An antibody Fv against a DUF1161 domain-containing protein

The starting design is an antibody Fv that sits across a helix and neighboring strands of its target, a DUF1161 domain-containing protein from Pseudomonadota. All structures and binding outcomes here are computed rather than measured.

Target: MKKVLFAAGLMALAGSTFAAAKDCETLKSEIDAKIQAKGASSYTLEIVDKGSVTDRQVVGTCDGGTKEIVYQRN

Starting design: VH: EVQLVESGGGLVQPGGSLRLSCAASGFTNSNYERHWVRQAPGKGLEWVASISPLIGFTYYADSVKGRFTISADTSKNTAYLQMNSLRAEDTAVYYCARDDPSSPVLLDALGYWGQGTLVTVSS VL: DIQMTQSPSSLSASVGDRVTITCRASQSISNLLAWYQQKPGKAPKLLIYSASSLQSGVPSRFSGSRSGTDFTLTISSLQPEDFATYYCQQGYSSLLTFGQGTKVEIK

In silico complex, binder last:
């Protein structure tokens, strides 16, 4: 059961500073475009909870530092 | 704490060679990209070369292509810049830089910098 | 190569002033633009990445924006420690390029 109570993160607007952390989907898209520009042709990018994946290289953090993007060459 | 320490700079005659090193410490993996950026006295920043262990390629500015070679020993968390056929216009402080995990890695936003090592090429 | 044209080359300002520095790319670079601050004798310091994302530990008076190929660094209220040289840098190409720099001097 995926129980992500997202409303709490979205409702903390005024008077609270969420870190100016980039949205994970936006960050993943930027990283994806850059890896292609660097000449890579076969790889996987995945958004994961921070620290939950230890067998792949972290290439970004996002969503207020709660998530990260991991990279693997295929 | 992440640190980058450059070494290997010095005085060299035109046509000579130097090898710069950039040792990194204070983080848990060595697969992040490394970049060399130079600054001639009184001038702006000029990118020189990059190595991407994750992607598997190296990249060079046209001004150094064919003369400089970037490499990395990921087991020692160290990058190198072999500089051959040096010219007076290569005189600069050479900085080693890398991406910061708290900013996106692979987007070439250089969050960590060393203190620089001076290379002087004088005729 | 992607050329980054930075303006002005220098400016004079007083503490408390709003300062704006611009950088124009010679082609589309998406939002893959970084801003750096450099003080004499020191290495550059990353301020902004991806055009508008504030680097950790950078004061909120710094902000960045993009309109097409035009990028802007704004310091909303200049502080004494902000007198430095500022550089933009594109990271869209695998061949990185920097702007020529903008020196911000005390008036």
């Amino acid at each position: 059961m995926k129980k992500v109570l997202f409303a709490a993160g979205l409702m903390a607007l005024a008077g609270s500073t969420f870190a100016a952390a980039k949205d994970c989907e936006t960050l993943k898209s930027e990283i994806d475009a850059k890896i292609q520009a660097k000449g890579a042709s076969s790889y996987t990018l995945e958004i994961v909870d921070k620290g939950s994946v230890t067998d792949r290289q972290v290439v970004g953090t996002c969503d207020g530092g709660t998530k990260e993007i991991v990279y693997q060459r295929n | 704490e992440v640190q980058l320490v450059e070494s290997g700079g010095g005085l060299v005659q035109p046509g000579g060679s130097l090898r710069l090193s950039c040792a990194a410490s204070g983080f848990t993996n060595s697969n992040y990209e490394r970049h060399w950026v130079r600054q001639a006295p009184g001038k702006g920043l000029e990118w020189v070369a990059s190595i991407s262990p994750l992607i598997g390629f190296t990249y060079y500015a046209d001004s150094v292509k064919g003369r400089f070679t970037i490499s990395a020993d990921t087991s020692k968390n160290t990058a190198y810049l072999q500089m051959n056929s040096l010219r007076a216009e290569d005189t600069a402080v050479y900085y080693c830089a890398r991406d910061d995990p708290s900013s996106p890695v692979l987007l070439d936003a250089l969050g960590y910098w060393g203190q620089g090592t001076l290379v002087t090429v004088s005729s | 190569d992607i050329q980054m044209t930075q303006s002005p080359s220098s400016l004079s300002a007083s503490v408390g002033d709003r300062v704006t520095i611009t950088c124009r790319a010679s082609q589309s670079i998406s939002n893959l633009l970084a801003w750096y601050q450099q003080k004499p004798g020191k290495a550059p310091k990353l301020l902004i990445y991806s055009a508008s994302s504030l680097q950790s530990g950078v004061p909120s008076r710094f902000s960045g924006s993009r309109s097409g190929t035009d990028f802007t660094l704004t310091i909303s209220s200049l502080q004494p420690e902000d007198f430095a040289t500022y550089y933009c840098q594109q990271g869209y190409s695998s061949l990185l390029t920097f702007g020529q720099g903008t020196k911000v001097e005390i008036k």

Numbering runs sequentially along each chain, without an antibody scheme. Binder residues are marked heavy or light, and all others belong to the target.

On the helix, Lys34 and Lys38 form salt bridges with heavy Asp108. Lys34 also hydrogen-bonds to the CDR-L3 backbone, while Lys38 meets heavy Glu33 and heavy Tyr59. Hydrophobic residues of CDR-H2 and CDR-H3 cover Ile31 and Ile35 on the helix and Val59 and Tyr71 on the strands. Each mutant is compared with its parent, the best design so far.

Heavy D108N, applied to the starting design, yields a looser predicted binder. The aspartate pairs with both Lys34 and Lys38, and asparagine keeps its shape but lacks its charge. Lost salt bridges are the likely cause, although the mutant cannot be placed reliably on the target.

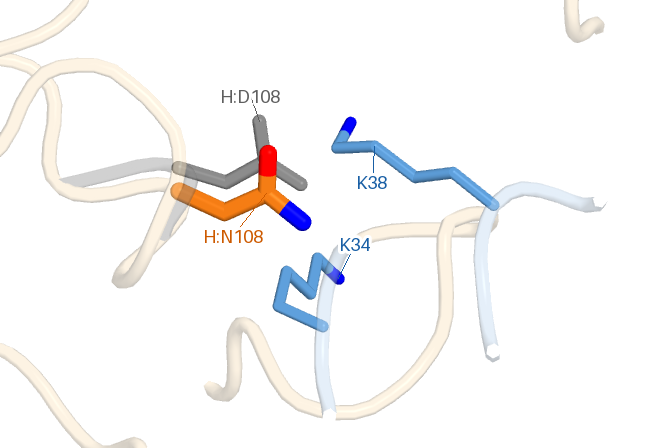
Heavy D108N is laid onto the parent's pose near Lys34 and Lys38, with the old side chain gray, the new one orange and target residues blue. These views use one predicted model apiece and draw its polar contacts as dashes; the text counts only contacts that most of the models share.

Modeling suggests that with light Y92F the binder retains about the same affinity. Both residues hydrogen-bond to Lys34 through the backbone, so the hydroxyl appears dispensable. The parent stays.

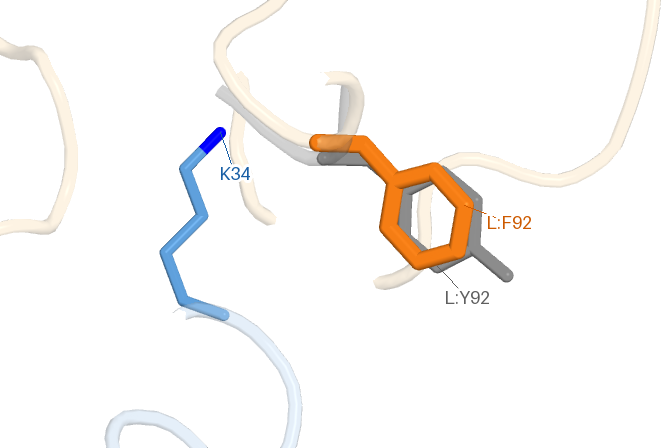
Light Y92F is shown with target Lys34.

When introduced into the parent, light L32Y improves predicted binding. The leucine has no steady contact, whereas tyrosine lies against Lys34 and hydrogen-bonds to the Glu30 backbone. Its longer reach plausibly explains the gain, though the pose also shifts and several heavy-chain contacts change. This mutant becomes the parent.

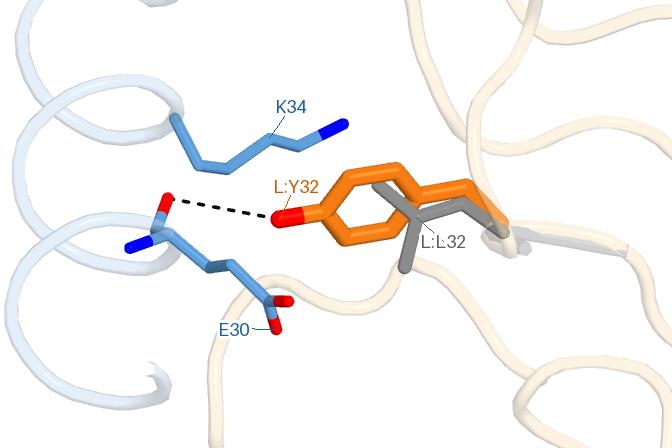
Light L32Y is shown with Glu30 and Lys34, the old binder laid onto the new pose.

In terms of predicted binding, heavy P53N with light Y32R is a step backward. Heavy position 53 loses its backbone hydrogen bond to Arg73, and light Arg32 only grazes Glu30 in a shifted pose. A positive charge may be a poor substitute for a ring beside Lys34, but either replacement could be responsible.

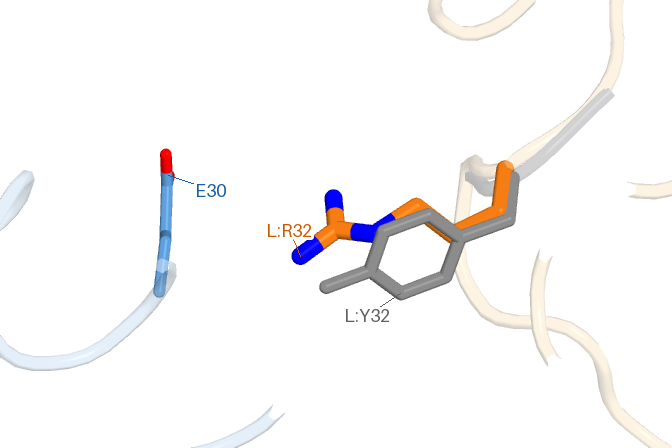
Light Y32R is shown with Glu30, the old binder laid onto the new pose.

For heavy I55V, the prediction is little change in binding. The shorter valine still touches Lys38 and Ala40 but gives up Ile35 and a backbone hydrogen bond to Arg73. Those contacts seem expendable here, or are offset as heavy Leu106 settles against Lys34. The parent keeps isoleucine.

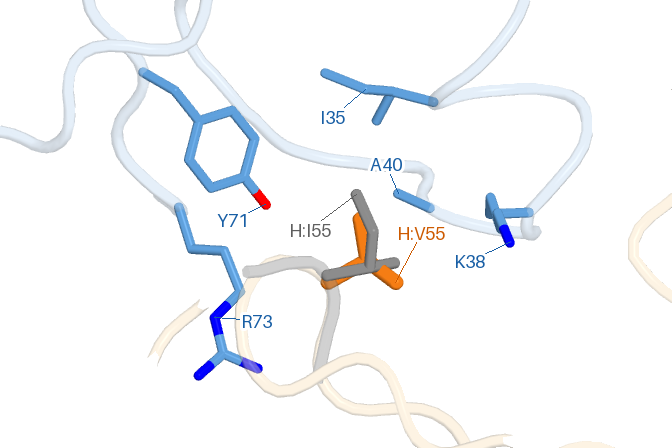
Heavy I55V is shown with Ile35, Lys38, Ala40, Tyr71 and Arg73, the old binder laid onto the new pose.

Heavy L54P is expected to yield a looser binder. Proline keeps the contacts with Tyr71 but loses leucine's packing against Gln57 and its backbone hydrogen bond to Arg73. The pose shifts and heavy Pro53 also releases Arg73, suggesting that a second consecutive proline distorts this loop.

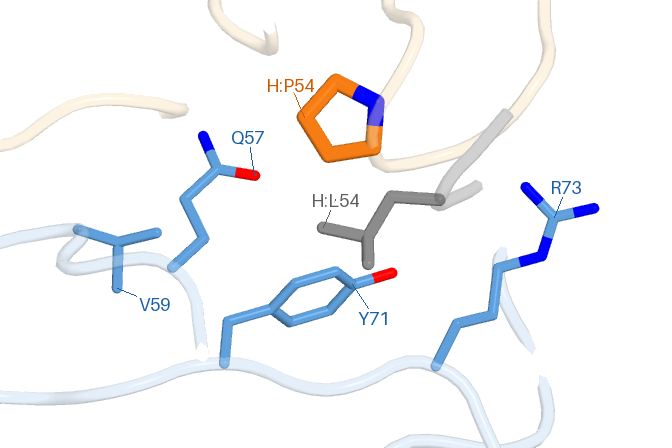
Heavy L54P is shown with Gln57, Val59, Tyr71 and Arg73.

Modeling suggests that with heavy F57I and heavy D108L the binder loses affinity. The isoleucine leaves Gly39 and merely brushes Lys38, while the leucine rests on Lys34 without either salt bridge. Light Tyr32 loses its contacts too. The result fits a need for negative charge at heavy position 108, although this pair does not isolate it.

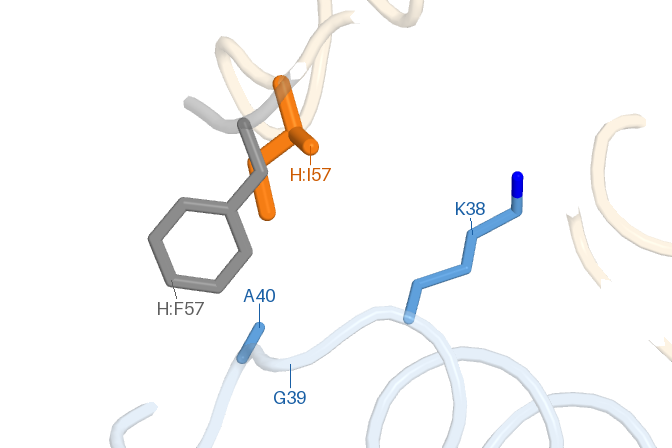
Heavy F57I is shown with Lys38, Gly39 and Ala40.

Introduced together, heavy F57W and heavy Y59N impair predicted binding. In the parent, heavy Phe57 covers Gly39, and heavy Tyr59 lies along Lys38 and hydrogen-bonds to its backbone. Tryptophan may be too bulky or asparagine too short, but the mutant has no dependable pose from which to judge.

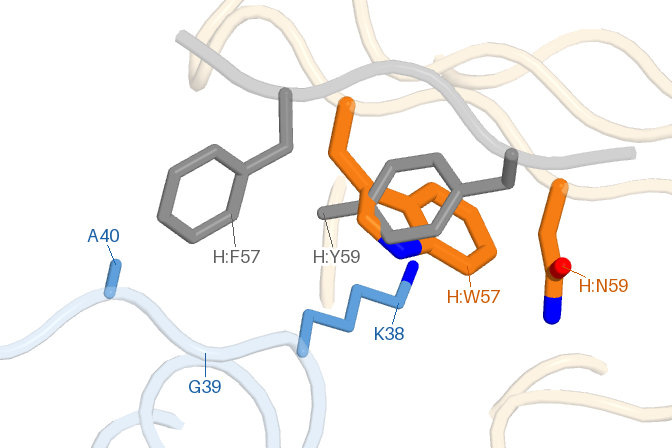
Heavy F57W and heavy Y59N are shown with Lys38, Gly39 and Ala40.

In computed binding, heavy I55F with heavy G56T falls behind the parent. The phenylalanine gains Tyr71 but loses Ala40 and Arg73, while threonine packs and hydrogen-bonds with Arg73, which glycine scarcely reaches. However, the pose shifts, and heavy Pro53 and heavy Leu54 lose their backbone bonds to Arg73. The added bulk may displace the loop, costing more than the new contacts return.

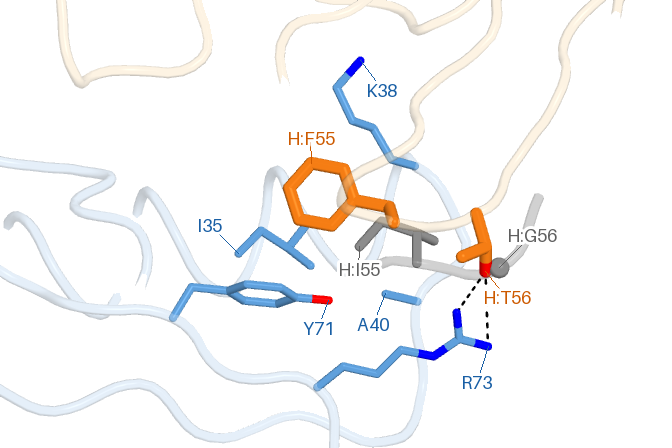
Heavy I55F and heavy G56T are shown with Ile35, Lys38, Ala40, Tyr71 and Arg73.

For heavy Y59N with heavy V105F, the prediction is reduced binding. Asparagine hardly reaches Lys38, giving up the tyrosine's packing and hydrogen bond. Phenylalanine still touches Val59 but lacks the valine's backbone bond to it. Either loss could matter.

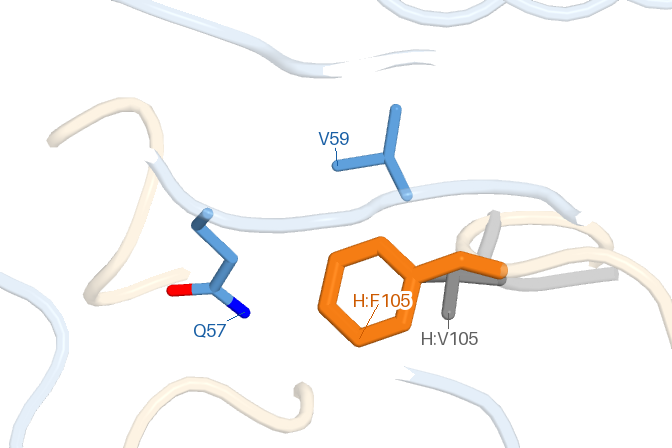
Heavy V105F is shown with Gln57 and Val59, the old binder laid onto the new pose.

Heavy Y59M, applied alone, yields a looser predicted binder. No reliable pose emerges, but methionine has neither a ring nor a hydroxyl to offer Lys38. A need for the tyrosine's contacts would also fit both mutants carrying asparagine here.

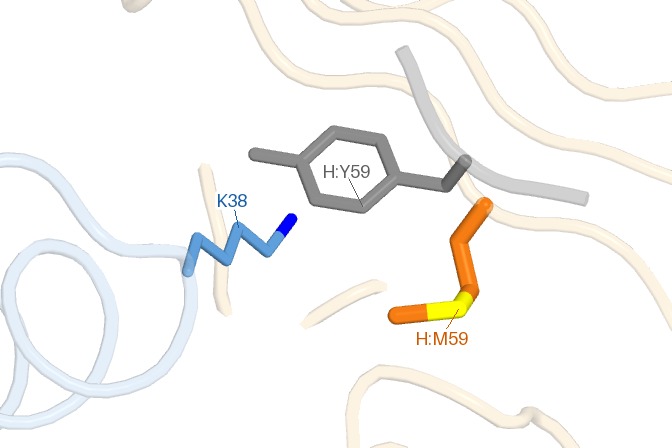
Heavy Y59M is shown with Lys38.

Modeling suggests that with heavy F57Y and heavy L106F the binder roughly retains its affinity. The tyrosine adds a hydrogen bond to the Gly39 backbone. The phenylalanine keeps Ile35 and Lys38, reaches Val59 and makes a backbone bond to Lys34. Meanwhile heavy Pro53 and heavy Leu54 lose their bonds to Arg73, perhaps cancelling these gains. Neither replacement is kept.

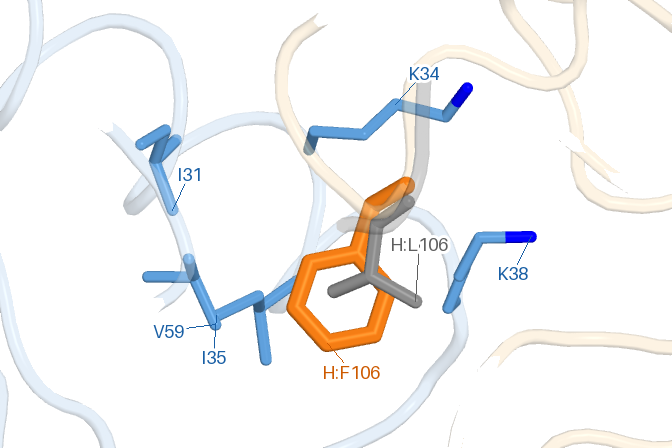
Heavy L106F is shown with Ile31, Lys34, Ile35, Lys38 and Val59.

When introduced into the parent, light S30Y and light Y92F greatly improve predicted binding. The serine has no steady contact, but light Tyr30 lies against Glu30 and Ala33. Light Phe92 exchanges a backbone bond to Lys34 for packing across Ala33, Lys34 and Ala37. Small alanines plausibly let the rings approach the helix closely. Light Y92F alone is neutral in the starting design and light S30Y is never tested alone, so the credit stays with the pair. Both are carried forward.

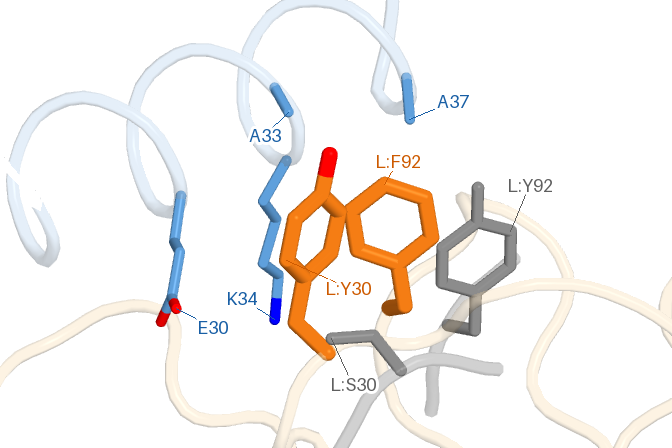
Light S30Y and light Y92F are shown with Glu30, Ala33, Lys34 and Ala37.

In terms of predicted binding, heavy V105I is neither a gain nor a loss. In this parent, the valine touches Gln57 and makes a backbone bond with Val58. Isoleucine keeps Gln57, drops that bond and reaches Val59, which heavy Pro104 releases. With backbone bonds to Arg73 and Lys34 also lost elsewhere, the contacts do not fully explain the tie. The parent stays.

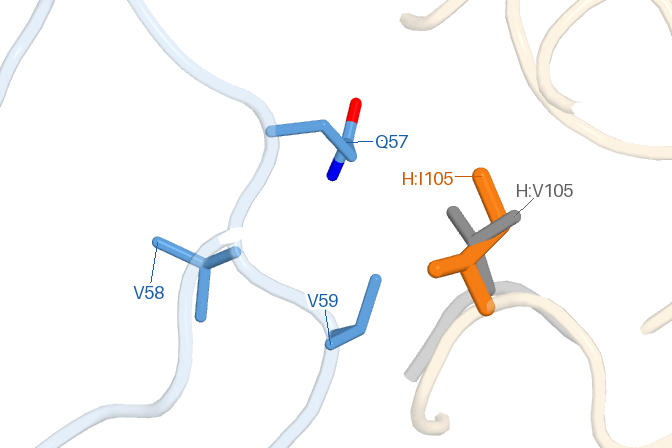
Heavy V105I is shown with Gln57, Val58 and Val59, the old binder laid onto the new pose.

For heavy V105P, the prediction is enhanced binding. Proline keeps the contact with Gln57 but loses the bond to Val58, and heavy Leu107 loses its backbone bond to Lys34. The contacts do not account for the gain, though proline may stiffen CDR-H3 in a useful shape. The replacement is kept.

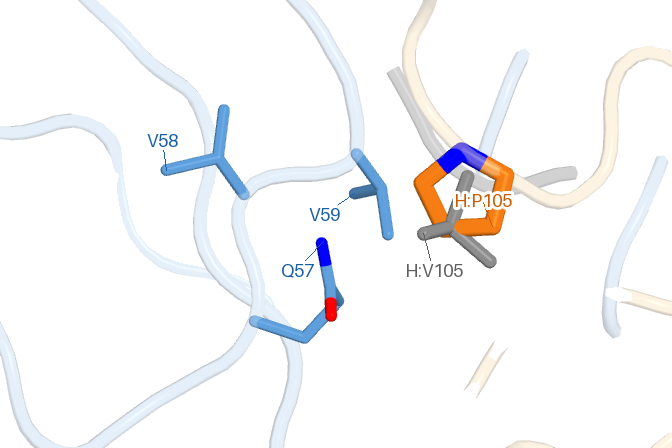
Heavy V105P is shown with Gln57, Val58 and Val59.

The best design overall carries light S30Y, light L32Y, light Y92F and heavy V105P. Its interface is modeled with confidence, and it is predicted to bind far better than the start.

Final design: VH: EVQLVESGGGLVQPGGSLRLSCAASGFTNSNYERHWVRQAPGKGLEWVASISPLIGFTYYADSVKGRFTISADTSKNTAYLQMNSLRAEDTAVYYCARDDPSSPPLLDALGYWGQGTLVTVSS VL: DIQMTQSPSSLSASVGDRVTITCRASQSIYNYLAWYQQKPGKAPKLLIYSASSLQSGVPSRFSGSRSGTDFTLTISSLQPEDFATYYCQQGFSSLLTFGQGTKVEIK

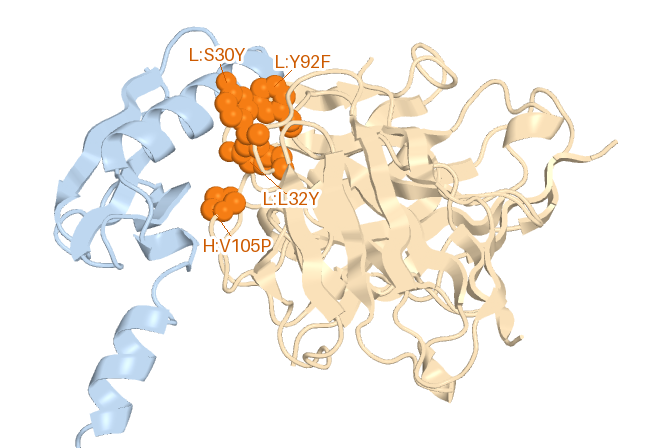
The whole final complex is shown with the target pale blue, the binder pale orange and the side chains that differ from the start as orange spheres.

Against this target, the predictions favor a binder built around Lys34 and Lys38, with a negative charge at heavy position 108 bridging both and a tyrosine at heavy position 59 along Lys38. They favor aromatic rings at light positions 30, 32 and 92, covering the helix from Glu30 to Ala37. Toward the strands, they favor leucine at heavy position 54 against Gln57 and Tyr71, and proline at heavy position 105 against Gln57. Hydrophobic residues at heavy positions 55 and 106 cover Ile35, with some latitude in size.

The changes to avoid are neutralizing heavy Asp108, removing the ring of heavy Tyr59 and putting proline at heavy position 54. Extra bulk at heavy positions 55 and 56 and arginine at light position 32 also look unfavorable, although that evidence comes only from paired replacements.